Changing a nanobody against a DUF2383 domain-containing protein

The target, a DUF2383 domain-containing protein from Geobacteraceae: MERTEMIDRLNDLIQLDVDAVEAYEQAIKHIGYKDIAKRFSEYQDDHRNHITNLTALVQQMGGTPTKPTPDLKGYLIEGFTALMSLTGAKQALEAMKGNEKVTNRKYQEAVAQPFPEEVMEVLRTNLSQEQWHLSYIDELLTISRREL

The starting nanobody, numbered sequentially along its chain: QVQLQESGGGLVQPGGSLRLSCAASGFTFVFNFMYWVRQAPEKGLEWVSTILTGRSRKYYKDSVKGRFTVSRDNAKNTLYLQMNSLKPEDAAQYYCAKDEHSSSYPPSDIGGLDYRGQGTQVTVSS

Co-folded model of the target and the binder:
């Protein structure tokens, strides 16, 4: 894979994680459960760490990292739009499930590419965290009202 | 102050059964994935089973599949492990644990589990 293609793919992931940080910011406002809001804040920080680590890789390749500005028309537009409607906890969870499905798909596509092992180690770590985020959100949606 | 208290261990013959319990407090049990891990003498912690919040998604170490059943009662904040057809290799101190921020995929990964109780001993004698 050419260096410029690697930089472009990593910058797409940086943009994805920047948008995810913003989506988690909105989800935390609407979730209504302190324990879940804390967990979401920790997941938001995971996305911030992804940005830091991917930015370092782009710089090591001599590229220009994507600026950390949310792109509201990007990969997470549907989930972000739902969060802006001032919805309750279940709707916030559904929106973030949609967002984390997109992040999981994009990271799965990235780890399928022939990146150097140093880059692959970062991508696999990020994917593992994204899979955990999705699993947690998906499981919360299965909790019955009786159990709350 | 997360608290996990394991109980129900004991001495059984090979082929016997035990039911372990884990009483949980100090956190919102229903919002957490729960784990069973074990430690035999001179060995590290070994993953046994994970149950997710929805009670239907359960995962088992291959060597215990079909013999062990994990379950949870979210109303009682209690985790269970039904152990059937016990073998000498199952003898260990058994601990329950909860997920935490350092937890990661897959559900069998126990590298981020910091909270566990004192454990309960399972001994299988011939």
């Amino acid at each position: 894979m050419e260096r410029t293609e690697m930089i472009d793919r990593l910058n797409d992931l940086i943009q994805l994680d920047v948008d995810a940080v913003e989506a988690y910011e909105q989800a935390i406002k609407h979730i209504g459960y302190k324990d879940i809001a804390k967990r979401f804040s920790e997941y938001q920080d995971d996305h911030r760490n992804h940005i830091t680590n991917l930015t370092a890789l782009v710089q090591q390749m001599g590229g220009t990292p994507t600026k950390p500005t949310p792109d509201l028309k990007g990969y997470l537009i549907e989930g972000f739009t739902a969060l802006m409607s001032l919805t309750g906890a279940k709707q916030a969870l559904e929106a973030m499930k949609g967002n984390e499905k997109v992040t999981n798909r994009k990271y799965q596509e990235a780890v399928a590419q022939p990146f150097p092992e140093e880059v692959m180690e970062v991508l696999r770590t990020n994917l593992s965290q994204e899979q955990w985020h999705l699993s947690y959100i998906d499981e919360l949606l299965t909790i019955s009202r009786r159990e709350l | 102050q997360v608290q996990l208290q394991e109980s129900g261990g004991g001495l059984v013959q090979p082929g016997g059964s035990l039911r372990l319990s884990c009483a949980a407090s100090g956190f919102t049990f229903v919002f957490n994935f729960m784990y069973w891990v074990r430690q035999a003498p001179e060995k590290g912690l070994e993953w046994v089973s994970t149950i997710l919040t929805g009670r239907s998604r359960k995962y088992y170490k291959d060597s215990v599949k079909g013999r062990f059943t994990v379950s949870r009662d979210n109303a009682k904040n209690t985790l269970y492990l039904q152990m059937n057809s016990l073998k000498p290799e199952d003898a260990a101190q058994y601990y329950c644990a909860k997920d935490e921020h350092s937890s990661s995929y897959p559900p069998s990964d126990i590298g981020g589990l910091d909270y566990r109780g004192q454990g309960t001993q399972v001994t299988v004698s011939s």

All structures and binding outcomes here are predictions, with no experimental measurements behind them.

Problem 1. The starting nanobody serves as the parent sequence, and its CDR3 residue Ser103 rests against target Trp132. Should Ser103Trp go into affinity maturation?

Solution. No; it is predicted to undermine binding, and no reliable bound arrangement emerges. The large indole probably lacks room.

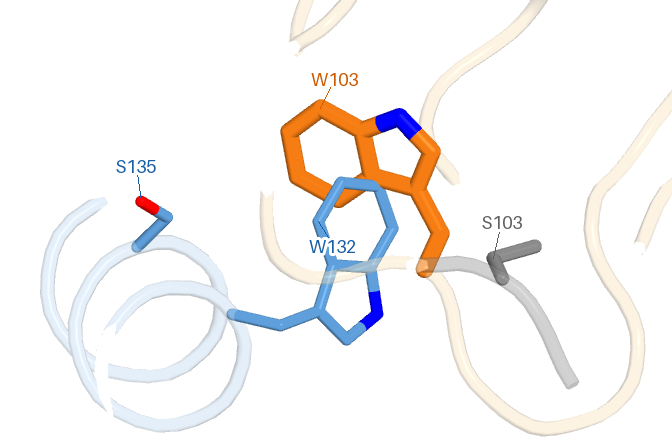
Ser103Trp laid onto the parent's pose beside target Trp132 and Ser135, with the old side chain gray, the new orange and target residues blue. Here and below, any dashes link polar atoms that lie close in one sampled model; some don't hold up in repeat predictions, and the text doesn't count them.

Problem 2. Ser103Gly removes the binder side chain that touches target Trp132. Does it bring stronger predicted binding?

Solution. No; predicted binding roughly matches the parent sequence, so serine stays. Glycine makes no lasting contact, though binder Glu100 gains a salt bridge to target Lys38. The serine contact appears dispensable.

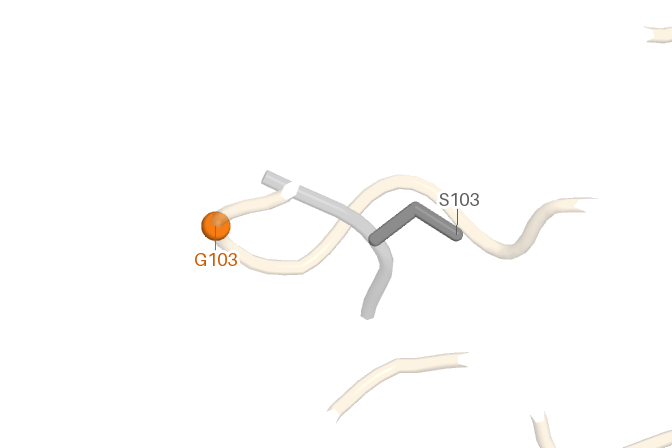
Ser103Gly, with the parent laid onto the new pose and no target residue near enough to draw.

Problem 3. In CDR2, binder Thr53 hydrogen-bonds to target Glu139 and leans on target Ile143. Does Thr53Pro make the modelled binder stickier?

Solution. Yes, it is predicted to be stickier and becomes the parent sequence. Proline gives up those contacts to nestle against target Tyr136, Glu139 and Leu140. Its nonpolar ring likely suits this partly hydrophobic helix face and may also stiffen the loop.

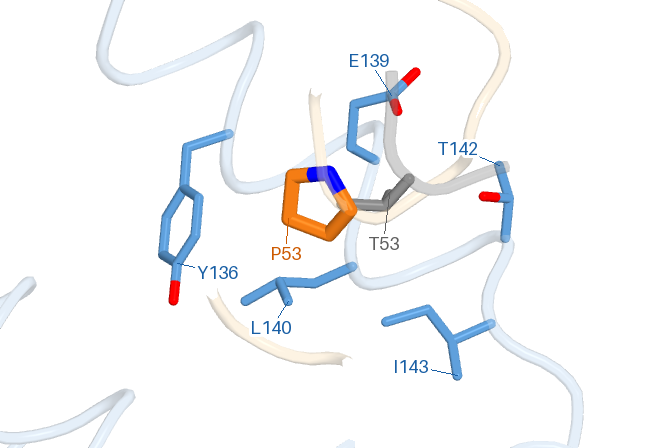
Thr53Pro with target Tyr136, Glu139, Leu140 and Ile143.

Problem 4. Binder Ser102, in CDR3, only grazes target Glu42. Which way does computed affinity move with Ser102Ala?

Solution. Computed affinity stays about level, and serine is retained. Alanine brushes target Arg39 and Glu42, suggesting that the hydroxyl adds little here.

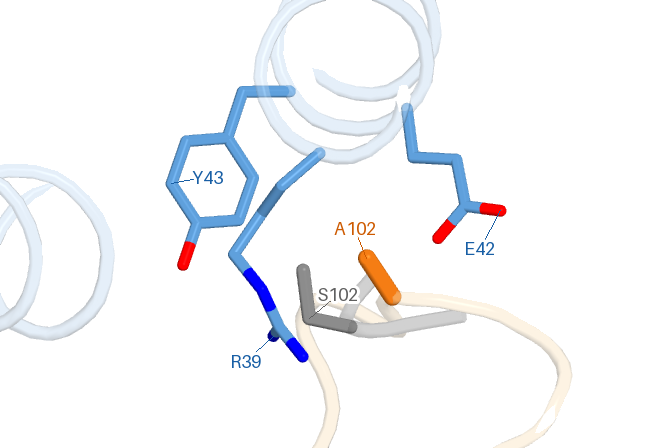
Ser102Ala with target Arg39, Glu42 and Tyr43.

Problem 5. Binder Pro53 lies against target Tyr136, Glu139 and Leu140. Nearby binder Arg55 makes a backbone hydrogen bond to target Glu139 and a salt bridge to target Glu147. Should Pro53Asn/Arg55Lys be carried forward?

Solution. No; the pair is expected to weaken binding. Lysine keeps the salt bridge but loses the backbone bond, while asparagine touches target Glu139 and Ile143. Losing proline's hydrophobic packing is a plausible cause, although the two changes cannot be separated.

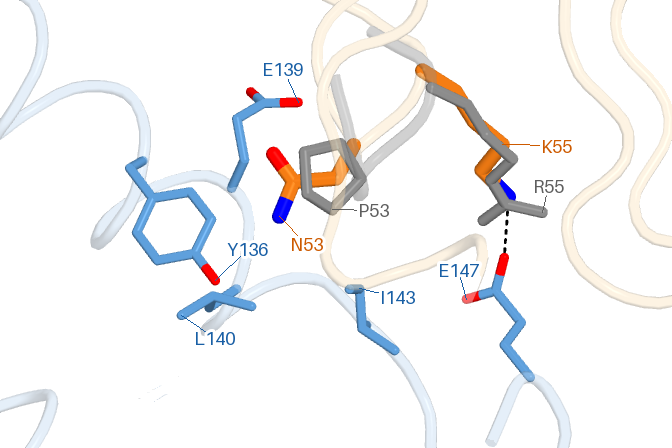
Pro53Asn/Arg55Lys with target Tyr136, Glu139, Leu140, Ile143 and Glu147.

Problem 6. Binder Gly54 and Arg55 both form backbone hydrogen bonds to target Glu139, and the arginine pairs with target Glu147. Does Gly54Ile/Arg55Asn strengthen predicted binding?

Solution. No; predicted binding weakens greatly, and the variant is dropped. With no dependable pose, contacts cannot explain why. Branched isoleucine may distort a turn that needs glycine, but asparagine could contribute too.

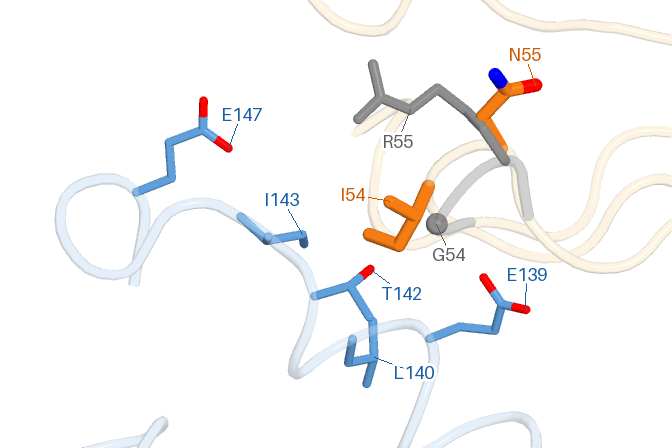
Gly54Ile/Arg55Asn with target Glu139, Ile143 and Glu147.

Problem 7. Binder Arg55 and Asp99, the latter in CDR3, form salt bridges with target Glu147 and Arg39, respectively. Does Arg55Gly/Asp99Glu make the modelled binder stickier?

Solution. No, it is predicted to be about equally sticky, so the parent sequence stands. Both bridges vanish, but binder Gly55 keeps a backbone bond to target Glu139, and binder Ser56 and Arg57 add their own. Gains and losses may cancel.

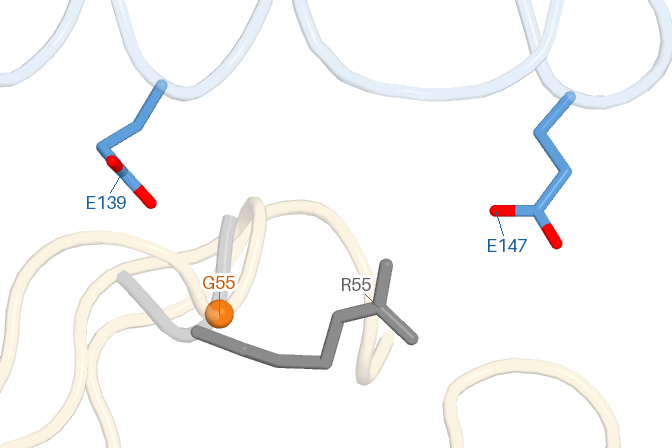
Arg55Gly with target Glu139 and Glu147.

Problem 8. In CDR2, binder Arg55 and Ser56 hydrogen-bond to target Glu139, and the arginine also reaches target Glu147. Where does computed affinity go with Arg55Gly/Ser56Arg?

Solution. Computed affinity rises, and this variant becomes the parent sequence. The Glu147 salt bridge to the target disappears, while binder residues 55 to 57 all make backbone bonds to target Glu139. The new arginine also pairs with that glutamate and lies against target Thr142. Glycine may let the loop wrap the carboxylate while arginine complements its charge, though neither change is tested alone.

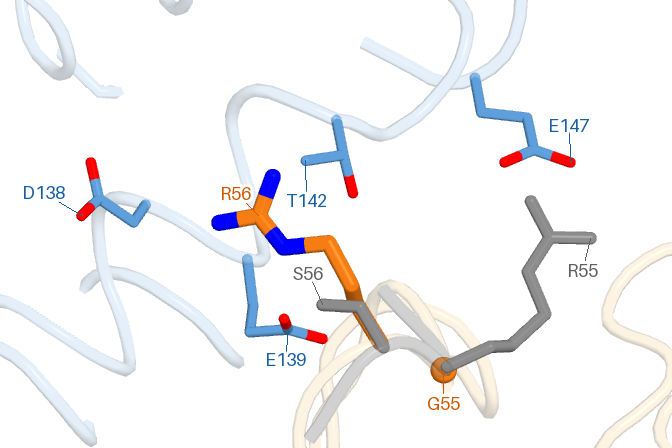
Arg55Gly/Ser56Arg with target Asp138, Glu139, Thr142 and Glu147.

Problem 9. Binder Phe33, in CDR1, contacts target Arg39, Trp132 and Tyr136. Binder Arg57 touches target Ser135 and forms salt bridges with target Asp138 and Glu139. Should Phe33Pro/Arg57Leu go into affinity maturation?

Solution. Yes; it is predicted to boost binding and becomes the parent sequence. Proline retains contact with target Arg39 and Tyr136. Leucine forfeits the salt bridges but still sits against target Ser135 and Glu139, keeping a backbone bond to the latter. Binder Thr28, Asn32 and His101 gain hydrogen bonds, so the pair may seat the loops better.

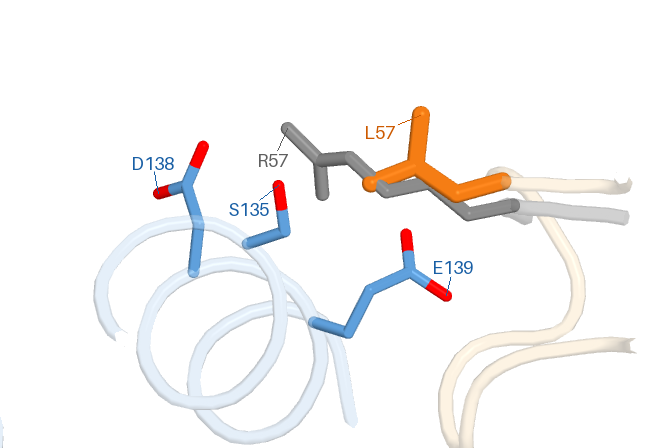
Arg57Leu with target Ser135, Asp138 and Glu139.

Problem 10. Binder Tyr105, in CDR3, now only skims target Thr125. Does Tyr105Glu give stronger predicted binding than the parent sequence?

Solution. No; predicted binding is much the same, and tyrosine stays. Glutamate finds no stable partner, so this side chain seems peripheral.

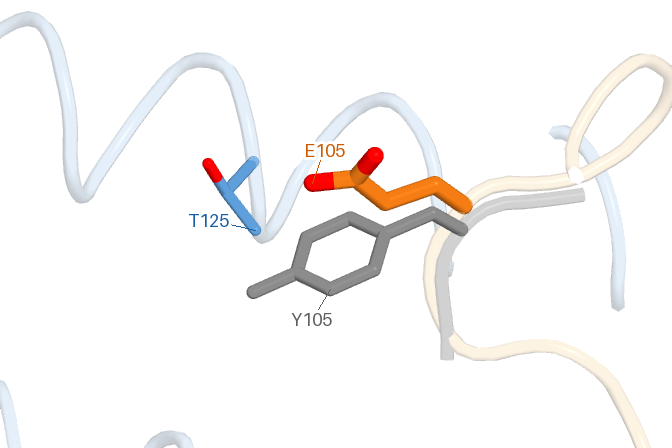
Tyr105Glu with target Thr125.

Problem 11. Binder Pro33 sits against target Arg39 and Tyr136. Does Pro33Gln make the modelled binder stickier?

Solution. No, it is predicted to be less sticky, so proline remains. Glutamine touches target Trp132 instead, and binder Thr28, Glu100 and His101 lose hydrogen bonds, although other contacts form. A compact, rigid ring probably positions CDR1 better than a flexible polar chain.

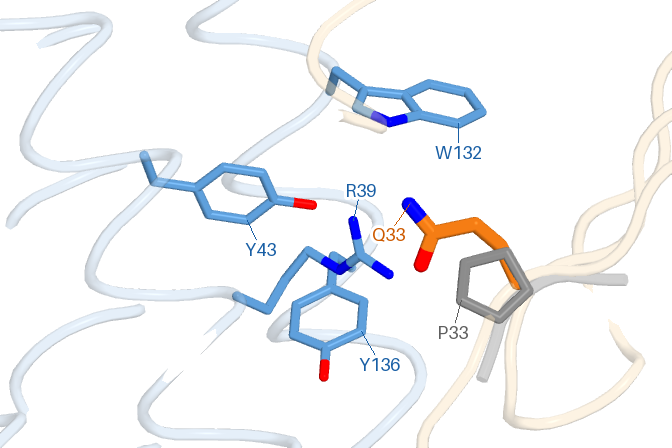
Pro33Gln with target Arg39, Tyr43, Trp132 and Tyr136.

Problem 12. Binder Leu52, in CDR2, meets target Trp132, Ser135 and Glu139, and binder Pro107, in CDR3, touches the same tryptophan. Which way does computed affinity move with Leu52Asn/Pro107Val?

Solution. Computed affinity falls sharply, and the parent sequence is kept. Asparagine still touches target Trp132 and Glu139 and hydrogen-bonds to target Ser135, but valine makes no lasting contact. Together the changes likely strip nonpolar cover from the tryptophan.

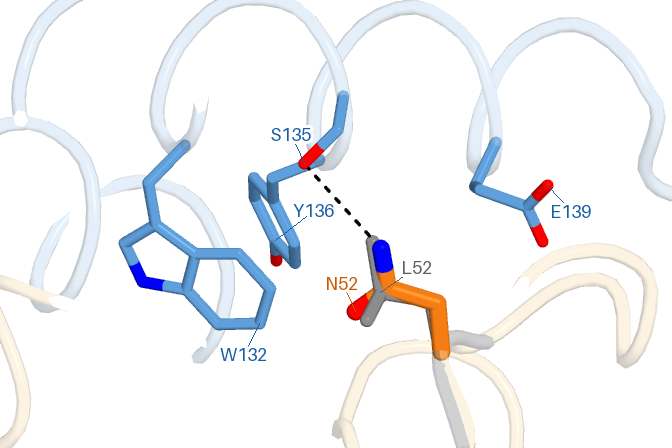
Leu52Asn with target Trp132, Ser135, Tyr136 and Glu139.

Problem 13. Binder Gly55 makes a backbone hydrogen bond to target Glu139. Should Gly55Ala be carried forward?

Solution. It is optional; predicted binding seems unaffected, and glycine stays. Alanine preserves the bond, suggesting that the loop tolerates a methyl group here.

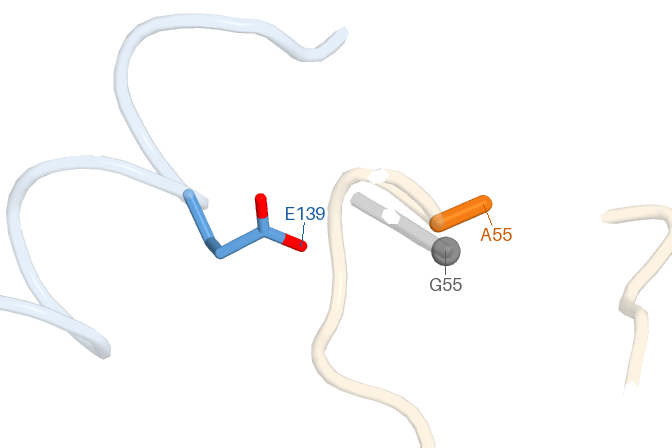
Gly55Ala with target Glu139.

Problem 14. Binder Phe31, in CDR1, nestles among target Tyr33, Asp35, Ile36 and Leu148, while binder Leu52 contacts target Trp132, Ser135 and Glu139. Does Phe31Lys/Leu52Tyr strengthen predicted binding?

Solution. No; predicted binding is far weaker, no trustworthy pose emerges, and the variant is dropped. Lysine may put charge into a largely hydrophobic pocket, tyrosine may crowd the target helix, or both.

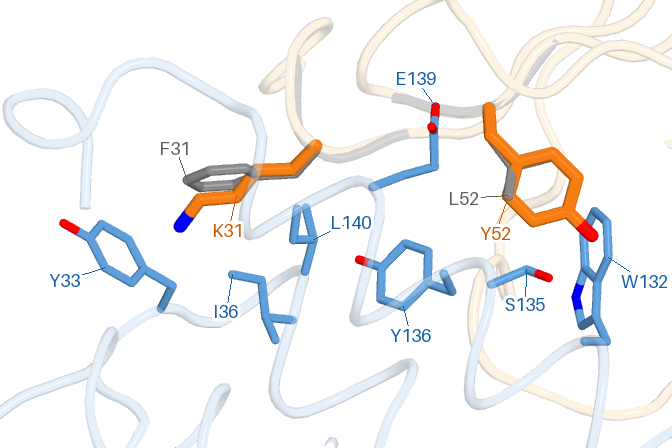
Phe31Lys/Leu52Tyr laid onto the parent's pose, with target Tyr33, Ile36, Trp132, Ser135 and Glu139.

Problem 15. Binder Phe31 fills that same pocket and makes a backbone bond to target Tyr136, as binder Gly55 does to target Glu139. Does Phe31Pro/Gly55Tyr make the modelled binder stickier?

Solution. No, it is predicted to be less sticky, and the parent sequence stands. Both backbone bonds survive and tyrosine reaches target Ile143 and Glu147, but proline's packing extends only to target Ile36. Vacating much of the pocket probably outweighs the new contacts, though neither change is isolated.

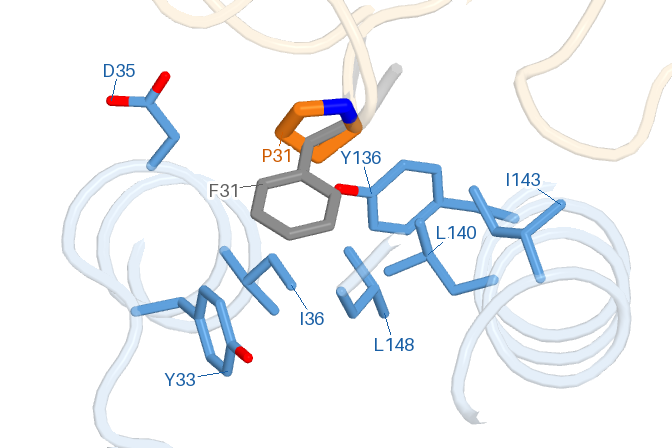
Phe31Pro with target Tyr33, Asp35, Ile36, Tyr136 and Leu148.

The best design overall is the variant from Problem 9. It carries Phe33Pro/Thr53Pro/Arg55Gly/Ser56Arg/Arg57Leu and is predicted to bind far better than the starting nanobody.

Its sequence: QVQLQESGGGLVQPGGSLRLSCAASGFTFVFNPMYWVRQAPEKGLEWVSTILPGGRLKYYKDSVKGRFTVSRDNAKNTLYLQMNSLKPEDAAQYYCAKDEHSSSYPPSDIGGLDYRGQGTQVTVSS

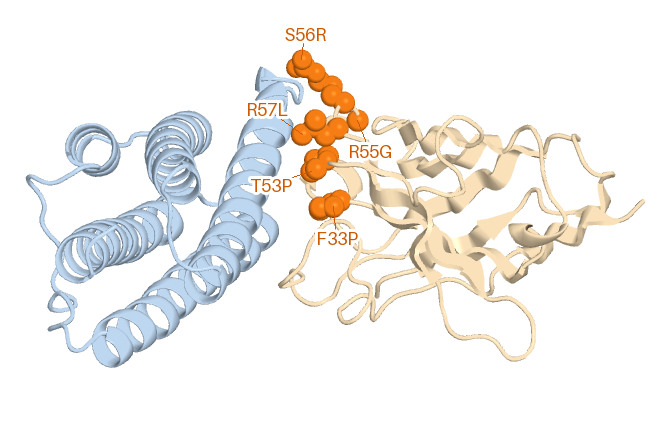
The final complex, with the target pale blue, the binder pale orange and side chains that differ from the start as orange spheres.

The predictions favor a binder that covers the target's hydrophobic helix surfaces and cradles target Glu139 with backbone hydrogen bonds from CDR2 residues 54 to 57. That binder stretch fares best with glycine at 54, glycine or alanine at 55, arginine at 56 and leucine at 57, although most of this evidence comes from paired changes.

Single changes support proline at binder position 53, against target Tyr136 and Leu140, and at binder position 33, against target Arg39 and Tyr136. Paired changes suggest keeping the binder's aromatic Phe31 in the pocket around target Ile36, and its nonpolar Leu52 and Pro107 on target Trp132.

The predictions disfavor great bulk at binder position 103 and, less certainly, branching at 54, a charged or small residue at 31, and a polar or larger one at 52. Small substitutes at binder positions 102 and 103, or glutamate at 105, make little difference. Several salt bridges are lost as the design improves, so close packing and loop shape appear to matter more here than charge pairing.